Minibinder mutations against a Nitrospina nucleotidyltransferase

A helical tryptophan marks the binding site on this Nitrospina nucleotidyltransferase, with several arginines and a patch of nonpolar side chains nearby. The binder is a 78-residue miniprotein that lays two helices across the site. Every structure and binding effect described here comes from computation, and none is measured.

Target sequence: MEELPPLNVLLTHLEWNLKRMAEMESQARTEYFRNAALQRYGFTFDSAVRCIRARARENHESCESPEECLRLANERGWLPQDADWSELLESYRKMKPDALAQHGDVIFDKLKEYHTVFATLYTRLAQQG

Starting binder sequence: SRRRRRREKLREQIRWAIKYFAELLRRLREWWRALRRARGGDGGPSPDEEKEAFEFEKKWFKDMLDEEVRRLRRELEQ

Computed backbone of the complex, before any changes:
């Protein structure tokens, strides 16, 4: 089982990752910057799941897989109501280095939407104390 | 004891941040190596581009850690 910091620490990490994702929106559209942006999404996704897992544990619940955690977050109202959380997971799974030539541009074009979902998660978890 | 609690909280937050950044740097290095291997040299990022990306991320993490340390020290002085 992964050791988890307290939720307030994890939320700080998520905030840092969200800033890093947003920074890439102003960069040139090159394969280099695309791949960097996708890598930052991967870190943000992992950070978001850790926050969900930590909040679930505070509520005496558990989620083991990223899918379970995203489903839980959606059920608990921590994500935007119309968030396509399964797409977040599908895109995360497709970011393998040997698949980026095939999938990278499609995922890159959706990163702003994904950032909004995780920023909402951050805000809602930070408000619940 | 209020000052002692804040000092202990500061040390813990810094320890977690250092541990997290170290984890991210390891994963970043592995990800870029895998990307280079998958692209086969001619079609992938150059070694110079990989090095530049890695150094950029190291600097970003260092700057963020330094800012977090400064922020927590200001809290301790209150």
């Amino acid at each position: 089982m992964e050791e988890l910091p307290p939720l307030n620490v994890l939320l700080t990490h998520l905030e840092w990752n969200l800033k890093r994702m947003a920074e890439m929106e102003s960069q040139a559209r090159t394969e280099y910057f695309r791949n960097a942006a996708l890598q930052r999404y991967g870190f943000t996704f992992d950070s978001a799941v850790r926050c969900i897992r930590a909040r679930a544990r505070e509520n005496h619940e558990s989620c083991e897989s990223p899918e379970e955690c995203l489903r839980l977050a959606n059920e608990r109202g921590w994500l935007p109501q119309d968030a396509d959380w399964s797409e977040l997971l599908e895109s995360y799974r497709k970011m393998k280095p040997d698949a980026l030539a095939q999938h990278g541009d499609v995922i890159f074009d959706k990163l702003k939407e994904y950032h909004t979902v995780f920023a909402t998660l951050y805000t809602r978890l930070a408000q619940q104390g | 004891s209020r000052r002692r609690r804040r000092r202990e909280k500061l040390r813990e937050q810094i320890r977690w941040a250092i541990k997290y950044f170290a984890e991210l740097l390891r994963r970043l290095r592995e990800w870029w190596r895998a990307l280079r291997r998958a692209r086969g040299g001619d079609g992938g990022p150059s070694p110079d581009e990989e090095k530049e990306a890695f150094e950029f991320e190291k600097k970003w993490f260092k700057d963020m850690l330094d800012e977090e340390v400064r922020r927590l020290r200001r809290e301790l002085e209150q």

Residues belong to the binder unless labelled as the target's. The first helix runs from target P5 past target F43 to target P97, while the second lies against target W16, R20 and Y32. Each mutant is compared with the parent sequence, the best design so far, which stays in place unless a mutant beats it.

A34→G + A38→M + E57→I alters two alanines on target P97 and a glutamate salt-bridged to target R20 and R40. Should the binder carry these mutations, its predicted affinity falls. M38 keeps the alanine's contacts, G34 only grazes the proline, and I57 has no steady partner. A helix-loosening glycine or a bulky nonpolar group near the arginines could be responsible.

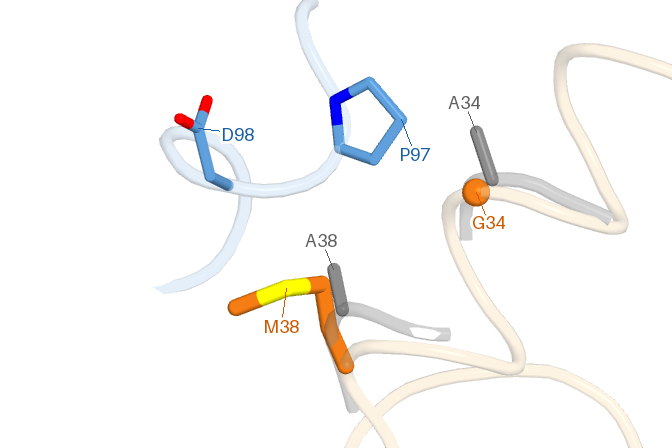
A38→M and A34→G beside target P97 and D98, with old side chains gray, new ones orange and target residues blue. These views use one predicted model apiece and draw its polar contacts as dashes; the description keeps to bonds found in a majority of the models.

L24→Y + W60→Y + E68→T replaces a leucine on target F43 and two residues on target W16, with W60 also reaching target R20 and E23. The prediction is a large regression from the parent sequence. The binder shifts, Y60 loses the hydrogen bond to target E23, and T68 moves to target V9 and H13. Y24 stays on target F43, where its bulk may force the shift.

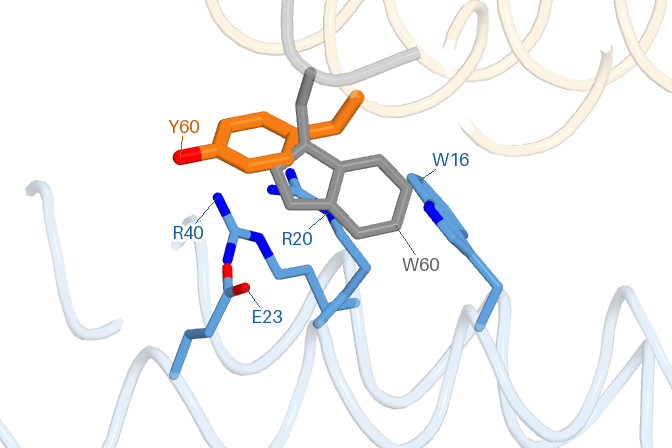
W60→Y with target W16, R20, E23 and R40.

L28→V + W31→P + E57→Y changes a leucine on target Q39, a tryptophan on target N35, Q39 and L100, and the salt-bridging glutamate. In the model, this mutant looks like a long step backward. V28 reaches target F43 and Y57 hydrogen-bonds to target R40, but P31 hardly meets the target. Proline is the likely culprit, since it removes a broad ring and disrupts helical hydrogen bonding.

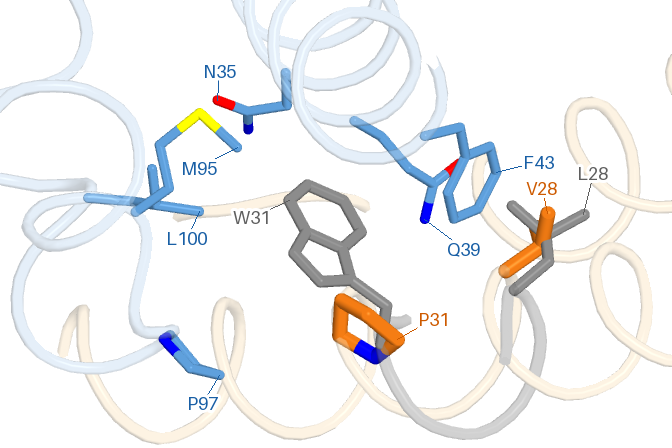
W31→P and L28→V with target N35, Q39, F43, P97 and L100.

Y20→F + E23→L + A53→I involves a tyrosine on target H13 and N17, a glutamate paired with target R50, and an alanine on target Y32. For this variant, predicted binding deteriorates sharply. F20 keeps target H13 but lacks the hydroxyl for hydrogen bonding, while L23 and I53 make no lasting contact. Stripping polar groups from this polar surface may explain the loss.

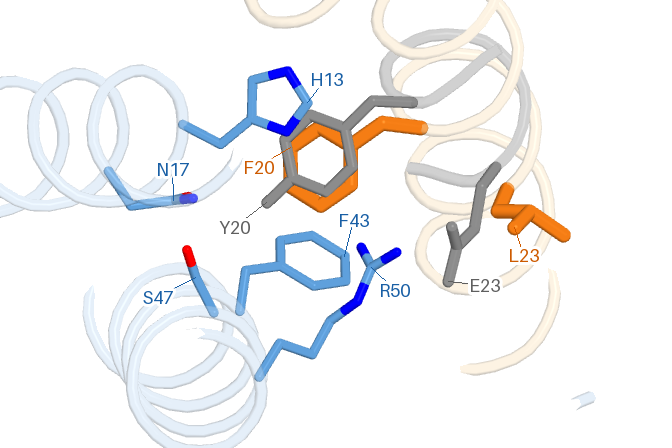
Y20→F and E23→L with target H13, N17 and R50.

L24→Y + L35→M + E52→D changes the leucine on target F43, another on target N35 and P97, and a glutamate outside the interface. With these mutations, affinity is expected to fall. Y24 keeps its contact, M35 adds target L100, and D52 stays clear. The contacts offer little explanation, though a second loss involving Y24 suggests limited room there.

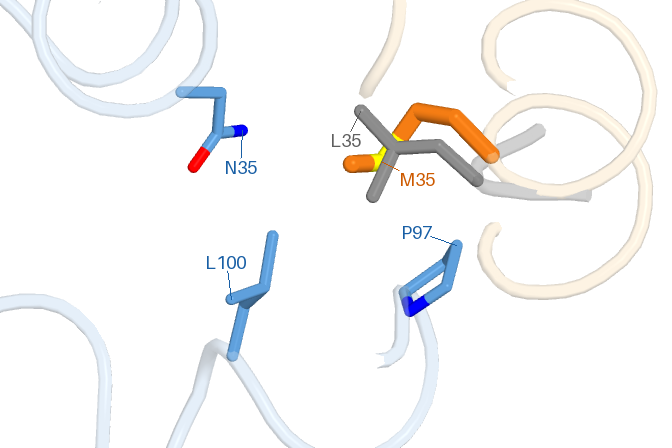
L35→M with target N35, P97 and L100.

R27→K + L35→G + W60→Y alters an arginine resting on target F43 and paired with target D46, plus the leucine on target P97 and the tryptophan on target W16 and R20. The computed result is essentially no change from the parent sequence. K27 keeps the salt bridge despite nearing the positive target R50, and Y60 retains the hydrogen bond to target E23. G35 gives up most of its contact, so leucine seems dispensable there.

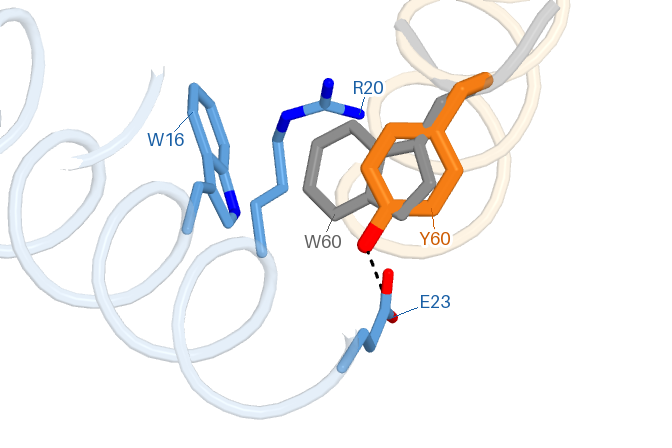
W60→Y beside target W16, R20 and E23.

L24→T + R27→K + W32→Y changes the leucine and arginine on target F43 and a tryptophan on target Y32 and A36. This mutant looks like a wash in the prediction. T24 and K27 still lie on target F43, while Y32 only brushes target Q39. A small side chain apparently suffices at 24, and the tryptophan's packing at 32 may matter little.

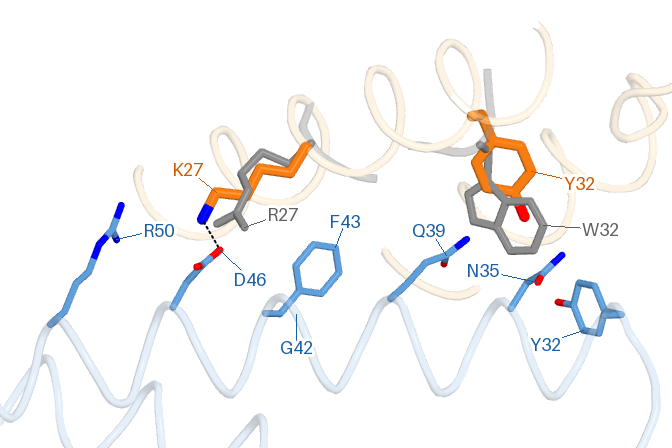
R27→K and W32→Y with target Y32, Q39, F43, D46 and R50.

W16→E + Y20→R + E49→D replaces a tryptophan on target E3, P5, P6 and V9, the tyrosine on target H13, and a glutamate on target Y32. Modelled binding deteriorates severely. No reliable placement of the binder emerges, so its contacts cannot be read. Charged groups are probably poor substitutes for rings that cover proline and histidine surfaces.

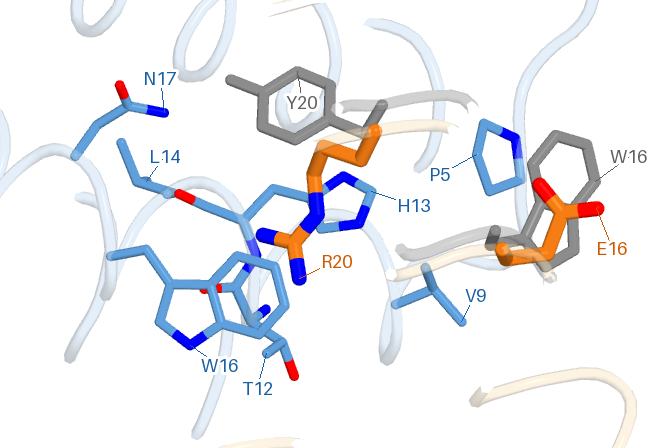
W16→E and Y20→R, overlaid on the parent's pose, with target P5, V9, H13 and N17.

I18→R + R27→K + F61→A alters an isoleucine outside the interface, the arginine paired with target D46, and a phenylalanine on target R20. Should the binder carry all three, its predicted affinity holds about steady. K27 stays on target F43 without the salt bridge, and neither R18 nor A61 engages the target. Neither lost contact appears essential, although L28 gains target F43 and may compensate.

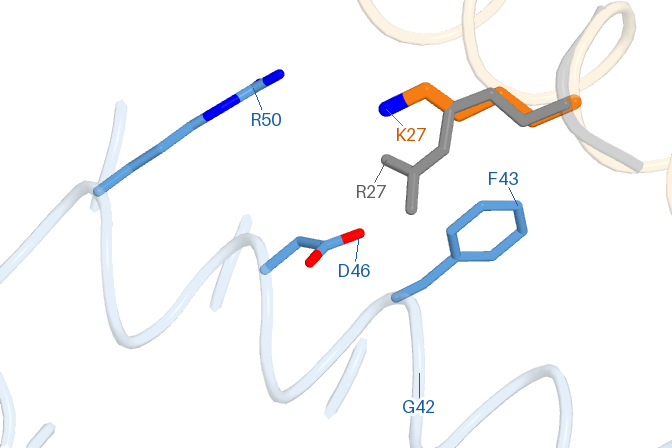
R27→K with target G42, F43, D46 and R50.

L24→T + W32→Y + S46→A changes the leucine on target F43, the tryptophan on target Y32 and A36, and a loop serine with no steady contact. The prediction is roughly level with the parent sequence. T24 keeps its packing, Y32 skims target A36, and A46 remains uninvolved. Both 24 and 32 again seem to tolerate smaller side chains.

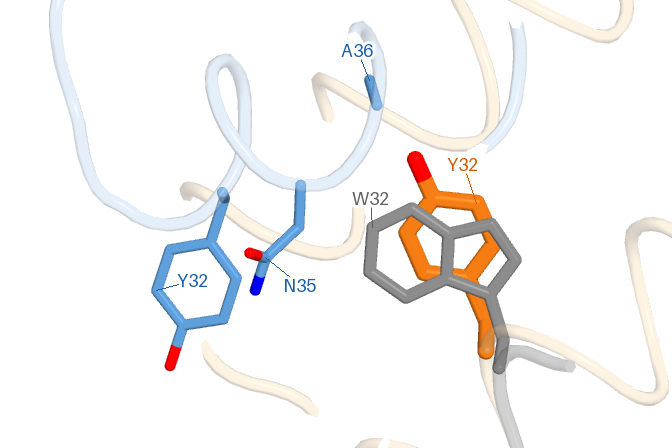
W32→Y with target Y32, N35 and A36.

L28→V + E57→A + F61→L replaces the leucine on target Q39, the glutamate bridging target R20 and R40, and the phenylalanine on target R20. The modelled mutant looks about as good as its parent. V28 covers target Q39 and F43, while A57 and L61 lose contact. The salt bridges are therefore not indispensable, and the earlier losses involving 57 may reflect bulk or the accompanying mutations.

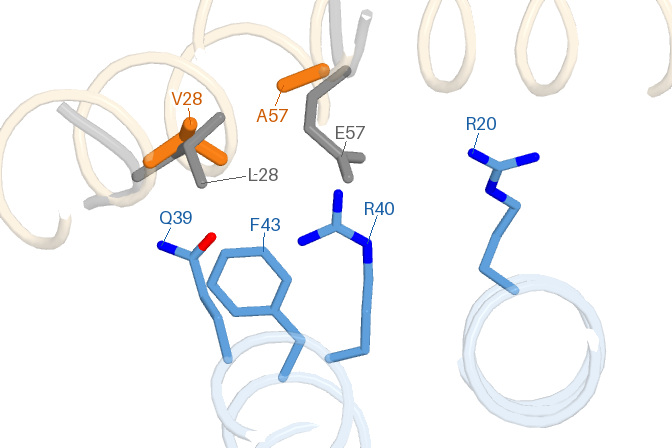
L28→V and E57→A with target R20, Q39, R40 and F43.

L35→E + R39→F + F56→S changes the leucine on target N35 and P97, an arginine paired with target E31, and a phenylalanine grazing target R40. For this variant, predicted binding improves, and it becomes the parent sequence. E35 keeps target P97, F39 lightly touches target P97 and A101, and S56 hydrogen-bonds to target R20. W31 also gains target M95, K96 and P97. The new hydrogen bond and reseated ring may outweigh the lost salt bridge, but no single mutation can be credited.

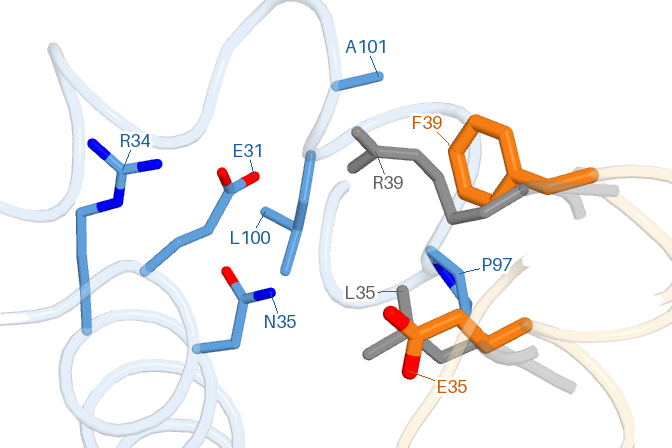
L35→E and R39→F with target E31, N35, P97 and A101.

E50→I + E57→D + W60→Y alters a glutamate outside the interface, the glutamate paired with target R20 and R40, and the tryptophan now on target W16, R20 and R40. With this set, computed affinity drops steeply. The model finds no dependable pose. Since Y60 and losing the glutamate at 57 were each tolerated earlier, the combination or the altered parent may be responsible.

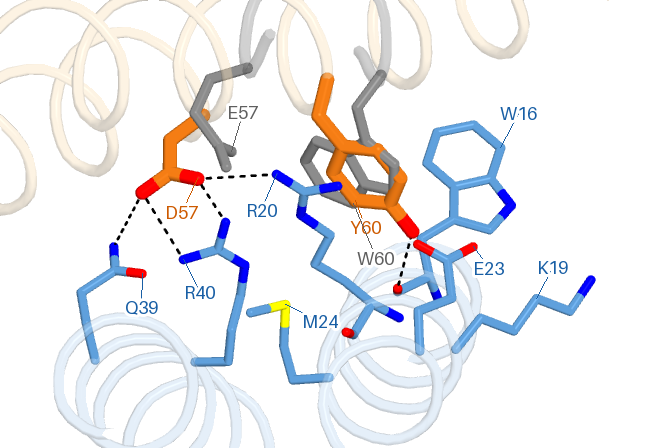
W60→Y and E57→D with target W16, R20, E23 and R40.

Y20→S + R27→K + W31→I replaces the tyrosine on target H13, the arginine paired with target D46, and the tryptophan spanning target Q39, P97 and L100. The computed outcome is a major regression. The binder's position becomes uncertain. K27 has been tolerated repeatedly, which points toward the loss of one or both aromatic rings.

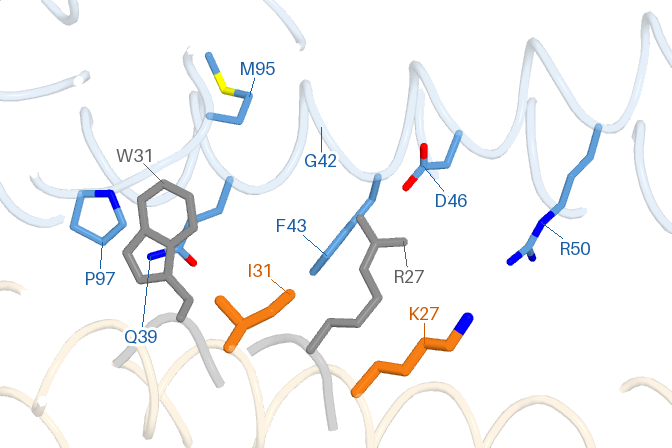
W31→I and R27→K, overlaid on the parent's pose, with target Q39, F43, D46 and P97.

Q13→Y + A34→I + M64→K changes a glutamine grazing target N8, V9 and T12, the alanine on target P97, and a methionine on target W16. As predicted, this mutant looks far weaker. No convincing complex forms in the model. Larger side chains at 13 or 34 might crowd the target, but there are no contacts to confirm this.

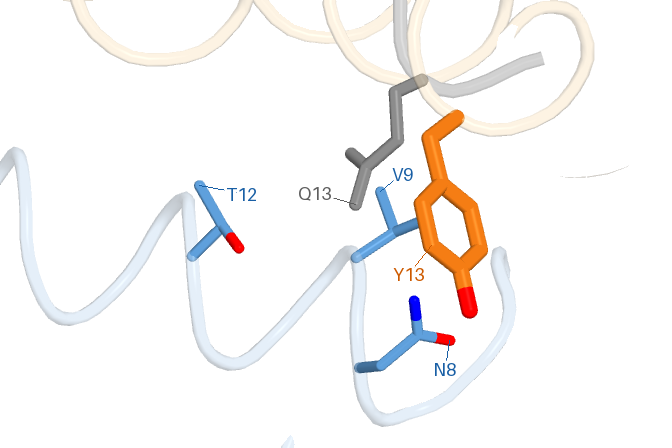
Q13→Y, overlaid on the parent's pose, with target N8, V9 and T12.

R27→K + E35→F + E57→R alters the arginine paired with target D46, the glutamate on target P97, and the glutamate between target R20 and R40. Predicted binding deteriorates greatly. K27 keeps its salt bridge and F35 packs against target N35 and P97, but R57 finds no partner and W31 leaves target M95 and K96. Repulsion between R57 and the target's arginines is a plausible cause.

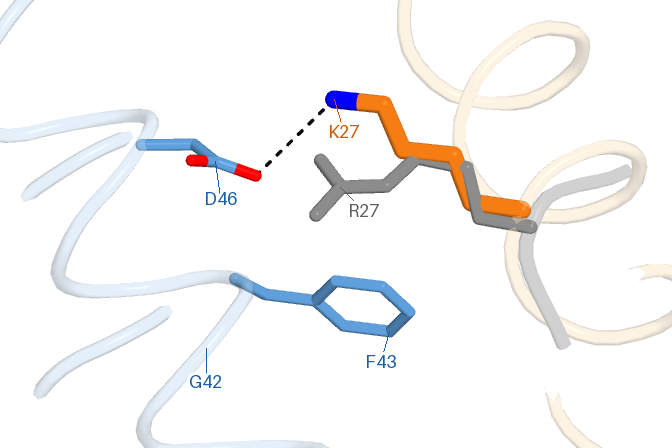
R27→K beside target G42, F43 and D46.

Y20→F + E35→K + E57→F replaces the tyrosine on target H13 and N17, the glutamate on target P97, and the salt-bridging glutamate. Should the binder carry these, its expected affinity falls a long way. No pose can be trusted, leaving the cause open, though F20 and bulky residues at 57 have both appeared in earlier losses.

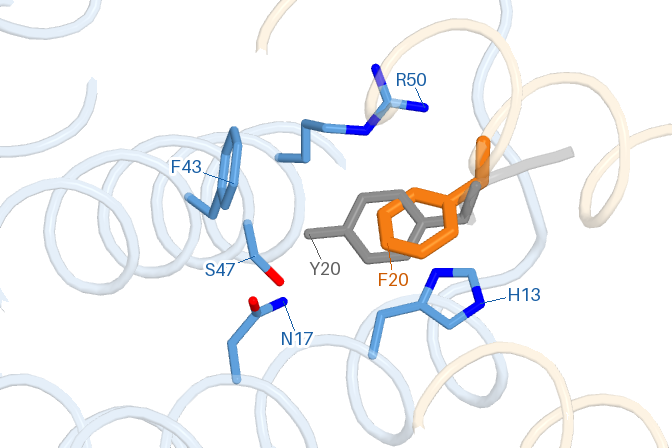
Y20→F with target H13, N17, F43 and R50.

A17→H + M64→K + L65→Y changes an alanine and a methionine on target W16 and a leucine that only grazes it. The prediction is an improvement, making this the new parent sequence. H17 packs against target V9, T12 and H13 and hydrogen-bonds to the last, while Y65 covers target H13 and W16. K64 stays on target W16 despite the nearby positive target K19, and Y20 loses its bond to target N17. The added rings probably fill unused space, although their effects are not isolated.

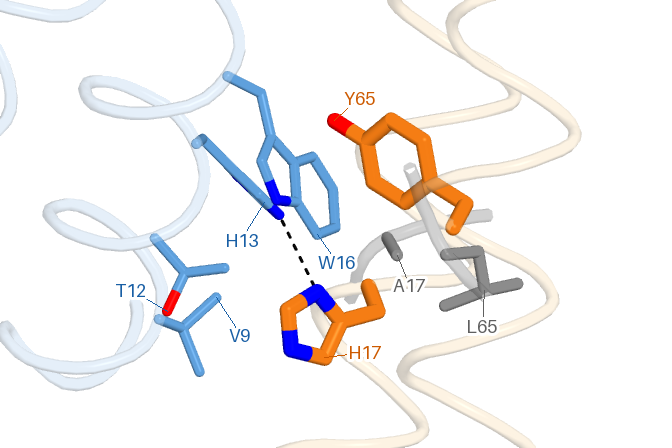
A17→H and L65→Y with target V9, T12, H13 and W16.

The best design carries L35→E + R39→F + F56→S + A17→H + M64→K + L65→Y. It is predicted to bind far better than the start, with a confidently modelled interface.

Final binder sequence: SRRRRRREKLREQIRWHIKYFAELLRRLREWWRAERRAFGGDGGPSPDEEKEAFESEKKWFKDKYDEEVRRLRRELEQ

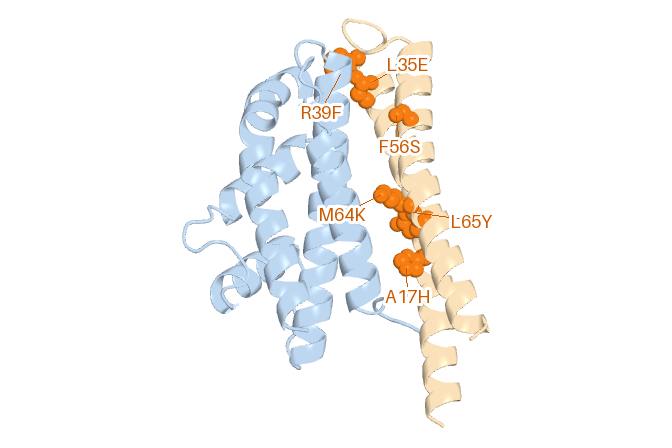
The final complex, with the target pale blue, the binder pale orange and side chains that differ from the start as orange spheres.

The predictions favor aromatic cover along the site, although every inference rests on grouped mutations. On the first helix, that means W16 on target P5 and P6, Y20 on target H13, and W31 near target Q39 and L100. Target H13 and W16 suit further rings at 17, 60 and 65. Favored polar partners are E23 for target R50, a basic residue at 27 for target D46, and S56 and E57 for target R20, though alanine is tolerated at 57. Leucine or threonine suits 24, and alanine remains the safest choice at 34.

The predictions weigh against replacing the rings at 16, 20 and 31, putting proline in the first helix, using tyrosine at 24, and placing bulk or positive charge at 57.